Reshaping a minibinder against a putative gamma-glutamylcyclotransferase

The starting design is a 66-residue, three-helix minibinder that sits against a putative gamma-glutamylcyclotransferase from Selaginella moellendorffii. All structures and binding changes here come from a computational model, and none has been measured.

Target sequence: MANGNVFVYGTLLADEIVRILIKRVPSSCDAVLADYHRFSVRNRVYPGATYRKGDRIKGKKVLLDLTHEELQVMDDFEGEEYKRLTVEPCLLDQSITLTAFVYVWGDPEDKDLFGSWDYEVKLFRIFVSFFLRSSFQEWRSNDLERYEAMCEEYMDTGINVT

Starting design: SDDDDEEDKRDRKALKAFLLFTQEAIDYEENGGDPEILEKLKLIAGALFEYLVSKYPGLAKLFPNY

Folding the sequences together gives this model.
């Protein structure tokens, strides 16, 4: 019964996100992925990693023992912007490497990749908290079906971000 | 069970939609977009967040100031 490991460096670092996706928080180990760089992505709150010989993604983690079904959920969540590759991150103690998957940015030469993603998650958290507070009181009553309809309307109408 | 699977799929779609609409709202405001459309994006993201927090209270810890 072969499970897979996943090296995570962005939104999947948050246990709260992982729990929503797969209904548990897998055991994890701190790790380093050699020859990759974690870029900011223009107009995205989440990062994209791609191959960069000599660079390292340090101090991040490998989620351990994900099932095939859980990996399918991760694939669906990452969507078409990312590509799943097999890599061998080094555990923080550097005595052990593991075979793991990583979700890299689909186009390694994308012009929207820039800099390093160090603080985009922090800005995302602050921004969302500010905006969601202003909406919260109005929404509290029996609006679950209403939010689902609004969500479907936007998804179906193809509203584009430019 | 089938009911649990459908509920899980809905929750994952809601999470993805929340992140996408939040992303669009941030980008739209930074580019000086139409305030009426920005308000709609914020309402949708807010509704998704409230739904998700009602089931996954830990999510609120990622977004202090609620």
């Amino acid at each position: 019964m072969a499970n897979g490991n996943v090296f995570v460096y962005g939104t999947l670092l948050a246990d709260e996100i992982v729990r929503i996706l797969i209904k548990r928080v897998p055991s994890s180990c701190d790790a380093v992925l050699a020859d990759y760089h974690r870029f900011s992505v223009r107009n995205r709150v989440y990062p994209g990693a791609t191959y960069r010989k000599g660079d390292r993604i340090k101090g991040k983690k490998v989620l351990l023992d994900l099932t095939h079904e859980e990996l399918q959920v991760m694939d669906d969540f990452e969507g078409e912007e990312y590509k799943r590759l097999t890599v061998e991150p080094c555990l923080l103690d550097q005595s052990i490497t593991l075979t793991a998957f990583v979700y890299v940015w689909g186009d390694p030469e994308d012009k929207d990749l820039f800099g390093s993603w160090d603080y985009e998650v922090k800005l995302f958290r602050i921004f969302v908290s500010f905006f969601l507070r202003s909406s919260f009181q109005e929404w509290r009553s029996n609006d679950l079906e209403r939010y689902e309809a609004m969500c479907e309307e936007y998804m179906d109408t193809g509203i584009n971000v430019t | 069970s089938d009911d649990d699977d459908e509920e899980d799929k809905r929750d994952r779609k809601a999470l993805k939609a929340f992140l996408l609409f939040t992303q669009e709202a941030i980008d739209y405001e930074e580019n000086g977009g139409d305030p009426e459309i920005l308000e709609k994006l914020k309402l949708i993201a807010g509704a998704l967040f409230e739904y998700l927090v009602s089931k996954y209270p830990g999510l609120a810890k990622l977004f202090p100031n609620y």

Binder helix 1 lays L15 and L19 on a hydrophobic patch around target F77, while binder R12 and K16 hydrogen-bond to the target's backbone and binder D8 and D11 pair with target K23. Helix 2 runs along target F136, W139 and Y147, and helix 3 rests on target I17 and I20. Each variant is made from, and compared with, the best design so far, the parent.

1. The variant with L to F at position 19 and L to M at position 43 shows better predicted binding. In helix 1, residue 19 moves from target F77 and F124 to T11 and V45. In helix 2, the leucine only grazes target S135, whereas methionine reaches target W139. Either swap could be improving the packing, and both go into the new parent.

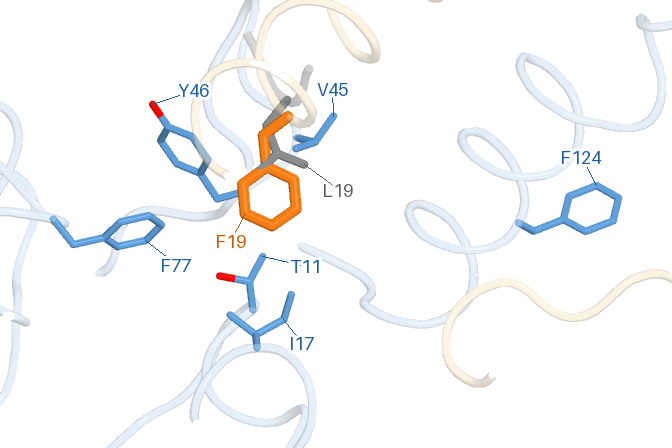
L to F at position 19, with the old side chain gray, the new one orange, and target T11, I17, V45, Y46, F77 and F124 blue. Dashes in these pictures mark polar contacts in a single prediction; the text follows the consensus of the predictions, so the two can differ.

2. Put simply, M to N at position 43 is predicted to leave the binder sticking about as before. The contact with target W139 goes, the pose shifts, and binder K42 picks up target F130. Methionine therefore seems dispensable here, though the parent keeps it.

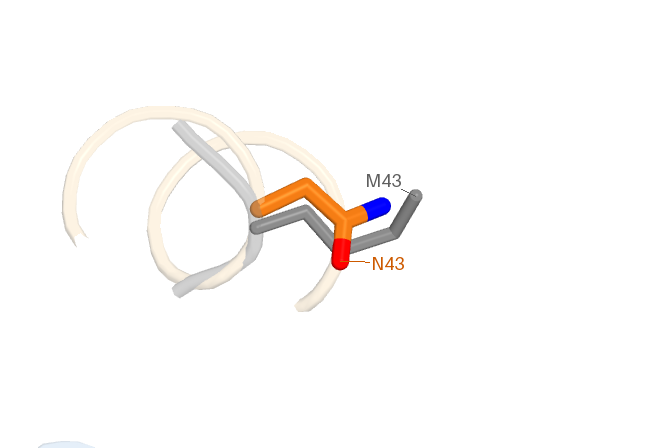
M to N at position 43, with the old binder laid onto the new pose and no target residue near enough to draw.

3. Once L to Q at position 59 is in the sequence, affinity is expected to be far lower. This helix 3 leucine rests on target I20, and with glutamine the binder cannot be placed reliably. A polar amide is probably a poor partner for that aliphatic surface. The leucine stays.

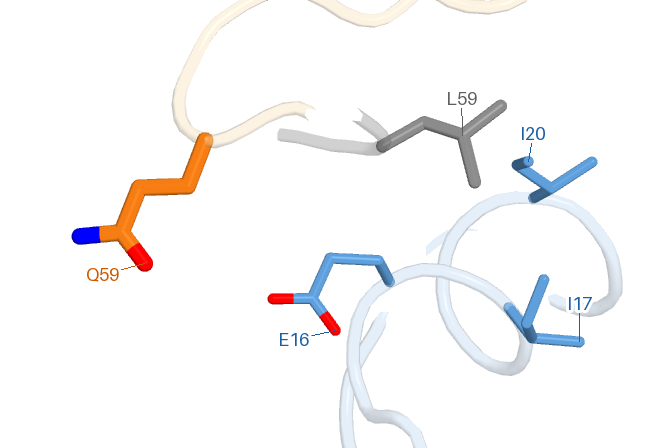
L to Q at position 59, laid onto the parent's pose beside target E16, I17 and I20.

4. Here's the takeaway for K to I at position 16 with I to M at position 44: modelled binding deteriorates sharply. In the parent, the lysine lies against target Y46 and F77 and hydrogen-bonds to the F77 backbone, while the isoleucine meets target M150. The variant has no trustworthy pose and is dropped. Losing lysine's hydrogen-bond donor is a plausible cause, but the swaps cannot be separated.

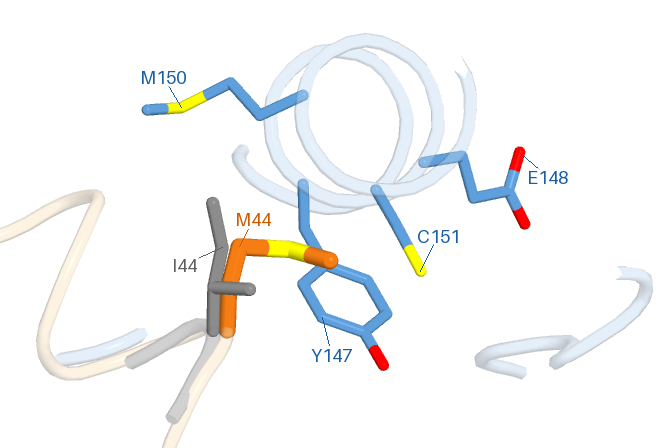
I to M at position 44, laid onto the parent's pose beside target Y147, E148, M150 and C151.

5. The verdict on Q to N at position 23 is improved predicted binding. Both amides touch target N43 and R44 and hydrogen-bond to the backbone of target V45. Asparagine gives up packing against that valine but adds a hydrogen bond to target Y46. The pose shifts, and binder R12 regains its bond to the target L21 backbone. The shorter amide seems to fit this polar loop better, and the variant becomes the parent.

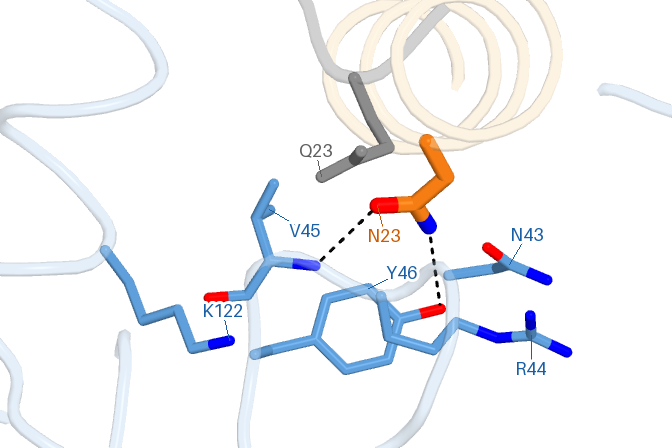
Q to N at position 23, with target N43, R44, V45, Y46 and K122.

6. The mutant with K to Q at position 16 and I to T at position 26 is computed to be strongly affinity-reducing. Glutamine still touches target F77, but its backbone hydrogen bond moves to target D76. Residue 26 trades target R125 for I126, and in the shifted pose binder N23 leaves target N43. Either swap might be unseating helix 1, and neither is kept.

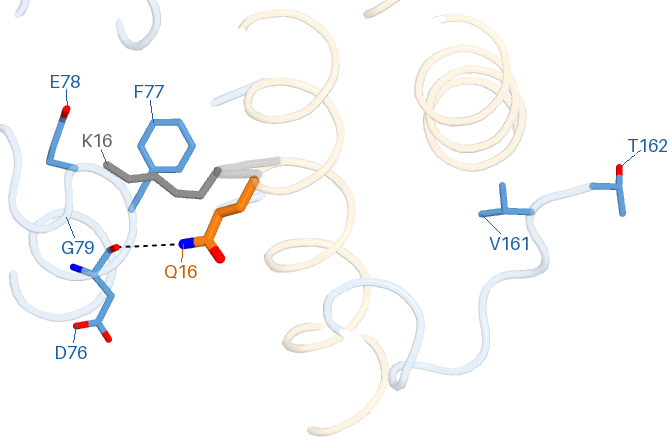
K to Q at position 16, with target D76, F77, E78 and G79.

7. The variant with K to L at position 42 and Y to L at position 56 shows much poorer predicted binding. Both leucines find packing, the first against target S129, F130 and R133, the second against target E16, R19 and I20. However, lysine's hydrogen bond to the target S129 backbone and tyrosine's to target K23 both disappear. Extra nonpolar contact in these partly charged surroundings apparently does not compensate, and the parent stands.

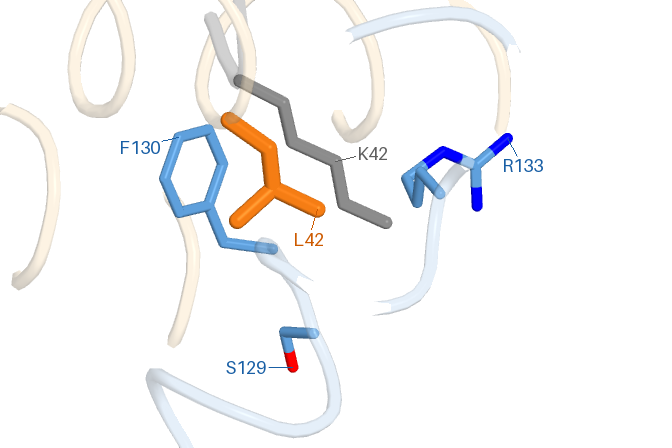
K to L at position 42, with target S129, F130 and R133.

8. In short, R to A at position 12 with Y to F at position 56 is predicted to make the binder stick less tightly. Arginine lies along target L21 and V73 and bonds to the L21 backbone, whereas alanine hardly reaches that leucine. Phenylalanine keeps target I20 but lacks the hydroxyl that bonds to target K23, and the pose shifts. Either lost bond could matter, and both swaps are discarded.

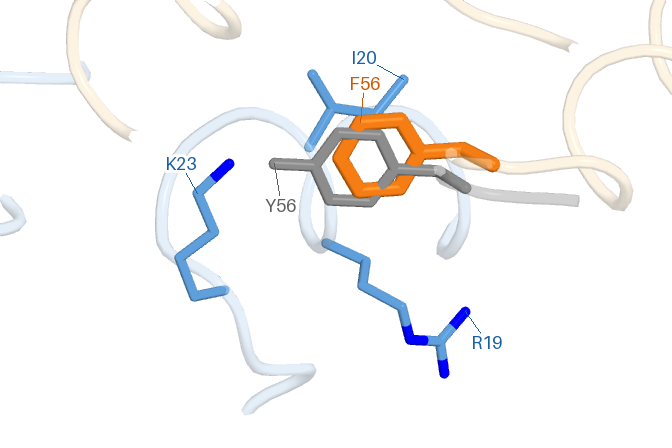
Y to F at position 56, with target R19, I20 and K23.

9. With R to V at position 12 and F to L at position 21 in place, expected affinity is far lower. Valine touches target L21 but cannot make arginine's hydrogen bond, and leucine loses the ring's contacts with target Y154 and V161. Binder K16 also switches its backbone bond from target F77 to D76. Both replacements may lack the necessary reach, and the parent is unchanged.

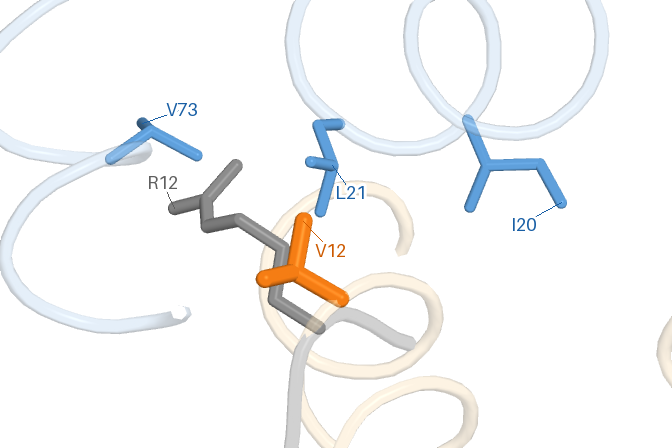
R to V at position 12, with target I20, L21 and V73.

10. The takeaway for I to R at position 26 is that predicted binding deteriorates. Isoleucine leans on target R125, whereas arginine turns to target N43 and brings its positive charge near target K122. Binder E30 also loses a salt bridge to target R125. Repulsion in this basic neighbourhood is a likely contributor, and isoleucine remains.

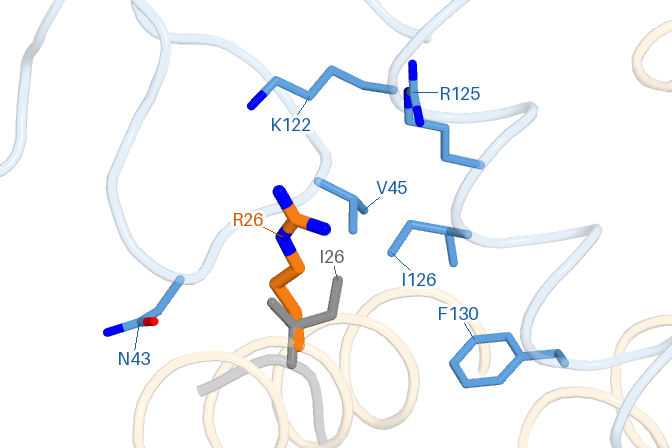
I to R at position 26, with target N43, K122, R125 and I126.

11. For F to Y at position 21 with G to M at position 46, the computed verdict is improved binding. Tyrosine keeps target Y154 but lets go of target V161. Where glycine merely brushes target F136, methionine nestles among target F130, F131, F136 and W139. The pose shifts, bringing binder T22 onto target V45 and binder L48 onto target M155. Filling the aromatic pocket is an attractive explanation, although neither swap is tested alone. Both are carried forward.

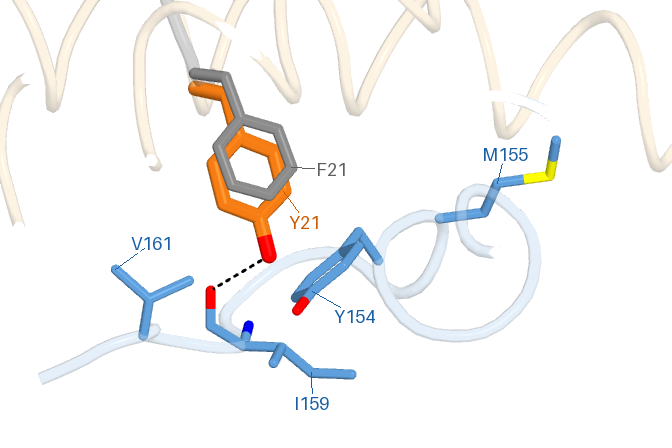
F to Y at position 21, with target Y154, M155, I159 and V161.

12. The mutant with D to S at position 27 and E to T at position 39 is predicted to be roughly affinity-neutral. Serine stays against target N43 without aspartate's hydrogen bond, and threonine forfeits the salt bridge to target R133. These polar links may contribute little, or a new contact between binder K40 and target V161 may offset them. The parent is retained.

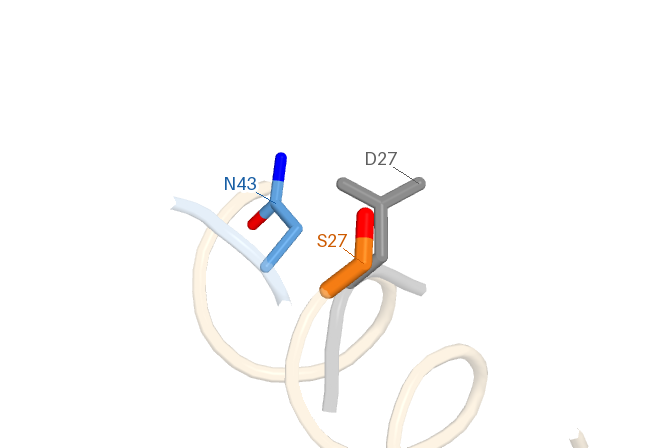
D to S at position 27, with target N43.

13. The variant with L to I at position 62 shows essentially unchanged modelled binding. Leucine sits on target I17, while isoleucine only skims target A14 and L123, and binder D11 loses its salt bridge to target K23. The contacts do not explain why this costs so little. The swap is not adopted.

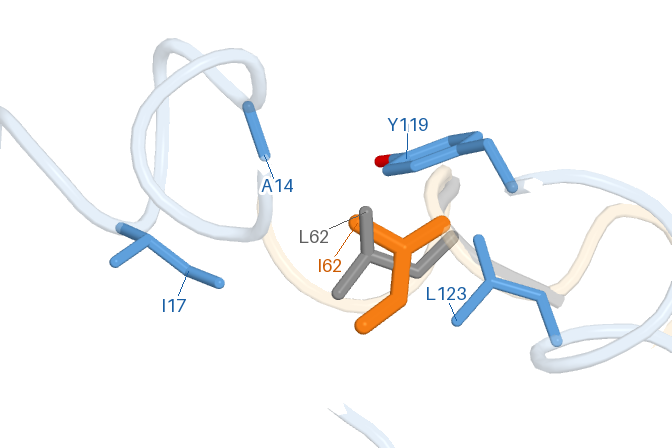
L to I at position 62, with target A14, I17, Y119 and L123.

14. Put simply, M to F at position 46 leaves the predicted grip about as it is. The ring keeps target F131 and F136 and gains R140 while losing F130 and W139. The pocket seems to accept either bulky hydrophobic side chain, and the parent keeps methionine.

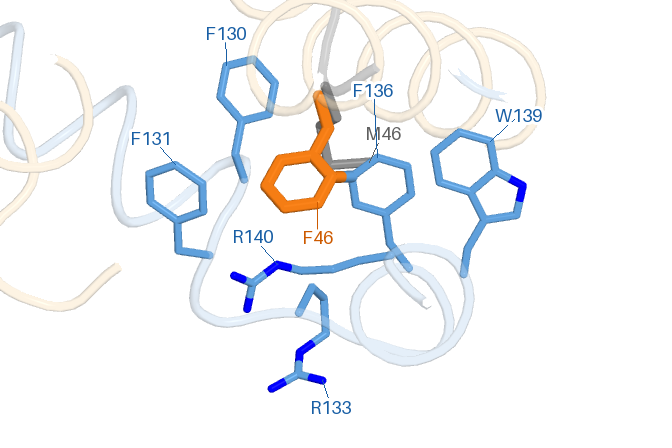
M to F at position 46, with target F130, F131, F136, W139 and R140.

15. Once L to I at position 20 and Y to H at position 28 are in, expected affinity is about the same. Residue 20 goes from grazing target Y46 to touching target T157 and I159, while binder L48 loses target M155, perhaps an even trade. Residue 28 has no lasting target contact in either form. Neither swap is kept.

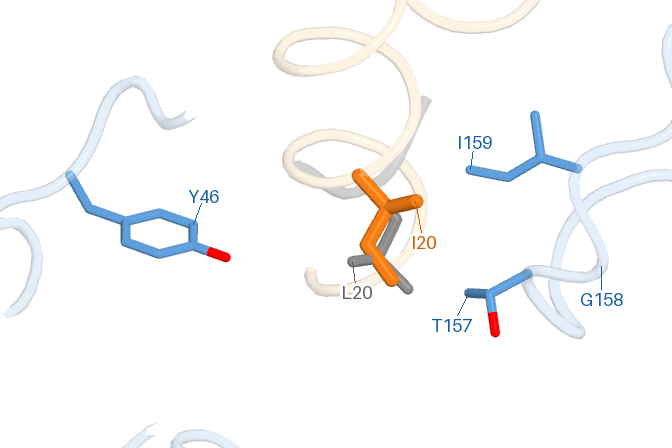
L to I at position 20, with target Y46, T157, G158 and I159.

16. The upshot of N to H at position 23 with L to N at position 48 is that computed binding deteriorates badly. Histidine lies against target N43 and R44 but loses the hydrogen bonds to target V45 and Y46. Residue 48 comes away from target C151 and M155, and the pose shifts. Lost polar anchoring, lost hydrophobic packing or both could be responsible, and the parent stands.

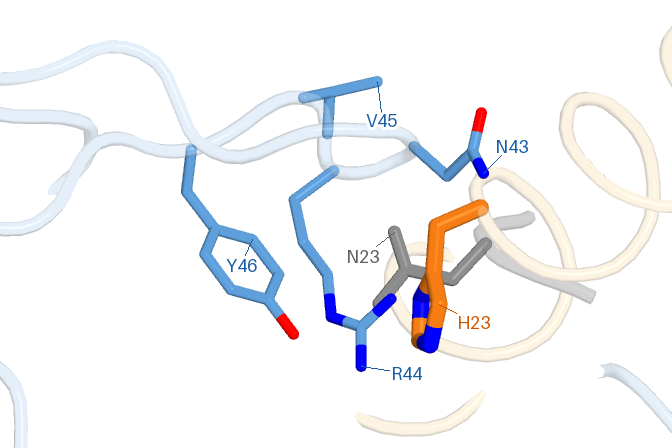
N to H at position 23, with target N43, R44, V45 and Y46.

17. The verdict on Y to I at position 56 with F to V at position 63 is worsened predicted binding. Isoleucine keeps target E16 and I20 but cannot hydrogen-bond to target K23. Phenylalanine spans target L123, I126, F127 and F131, of which valine reaches only F127. Either missing ring could account for the decline, and the variant is set aside.

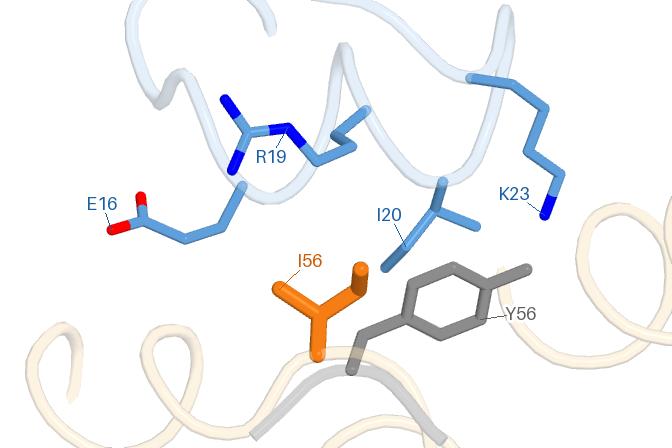
Y to I at position 56, with target E16, R19, I20 and K23.

The best design overall is variant 11, which differs from the start in carrying F19, Y21, N23, M43 and M46. It is predicted to bind far better than the starting design, and its interface is modelled with confidence.

Final design: SDDDDEEDKRDRKALKAFFLYTNEAIDYEENGGDPEILEKLKMIAMALFEYLVSKYPGLAKLFPNY

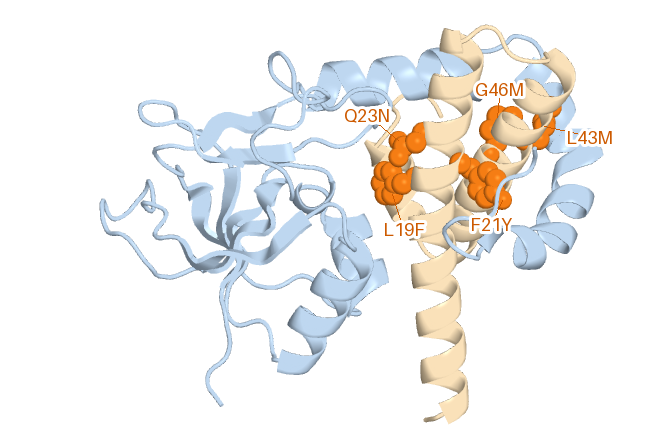
The whole final complex, with the target pale blue, the binder pale orange, and side chains that differ from the start as orange spheres.

Against this target, the predictions favor broad hydrophobic contact. Binder L15 and F19 cover the patch around target I17 and F77, binder L59 rests on target I20, and binder L48 meets target C151 and M155. The favored designs also have an aromatic ring at binder position 21 against target Y154, another at 63 against target F127, and methionine or phenylalanine at 46 beside target F131 and F136.

Around that packing, they favor well-placed hydrogen bonds: binder N23 to target V45 and Y46, the long donors R12 and K16 to the target's backbone, and binder Y56 to target K23. Single swaps support binder N23 and L59 directly, while most other preferences are inferred from paired swaps. Binder positions 20, 27, 28, 39, 43 and 62 tolerate the replacements tried. The predictions argue against a polar residue at 59, a positive charge at 26, shrinking the interface aromatics, and giving up those anchoring hydrogen bonds for nonpolar contact alone.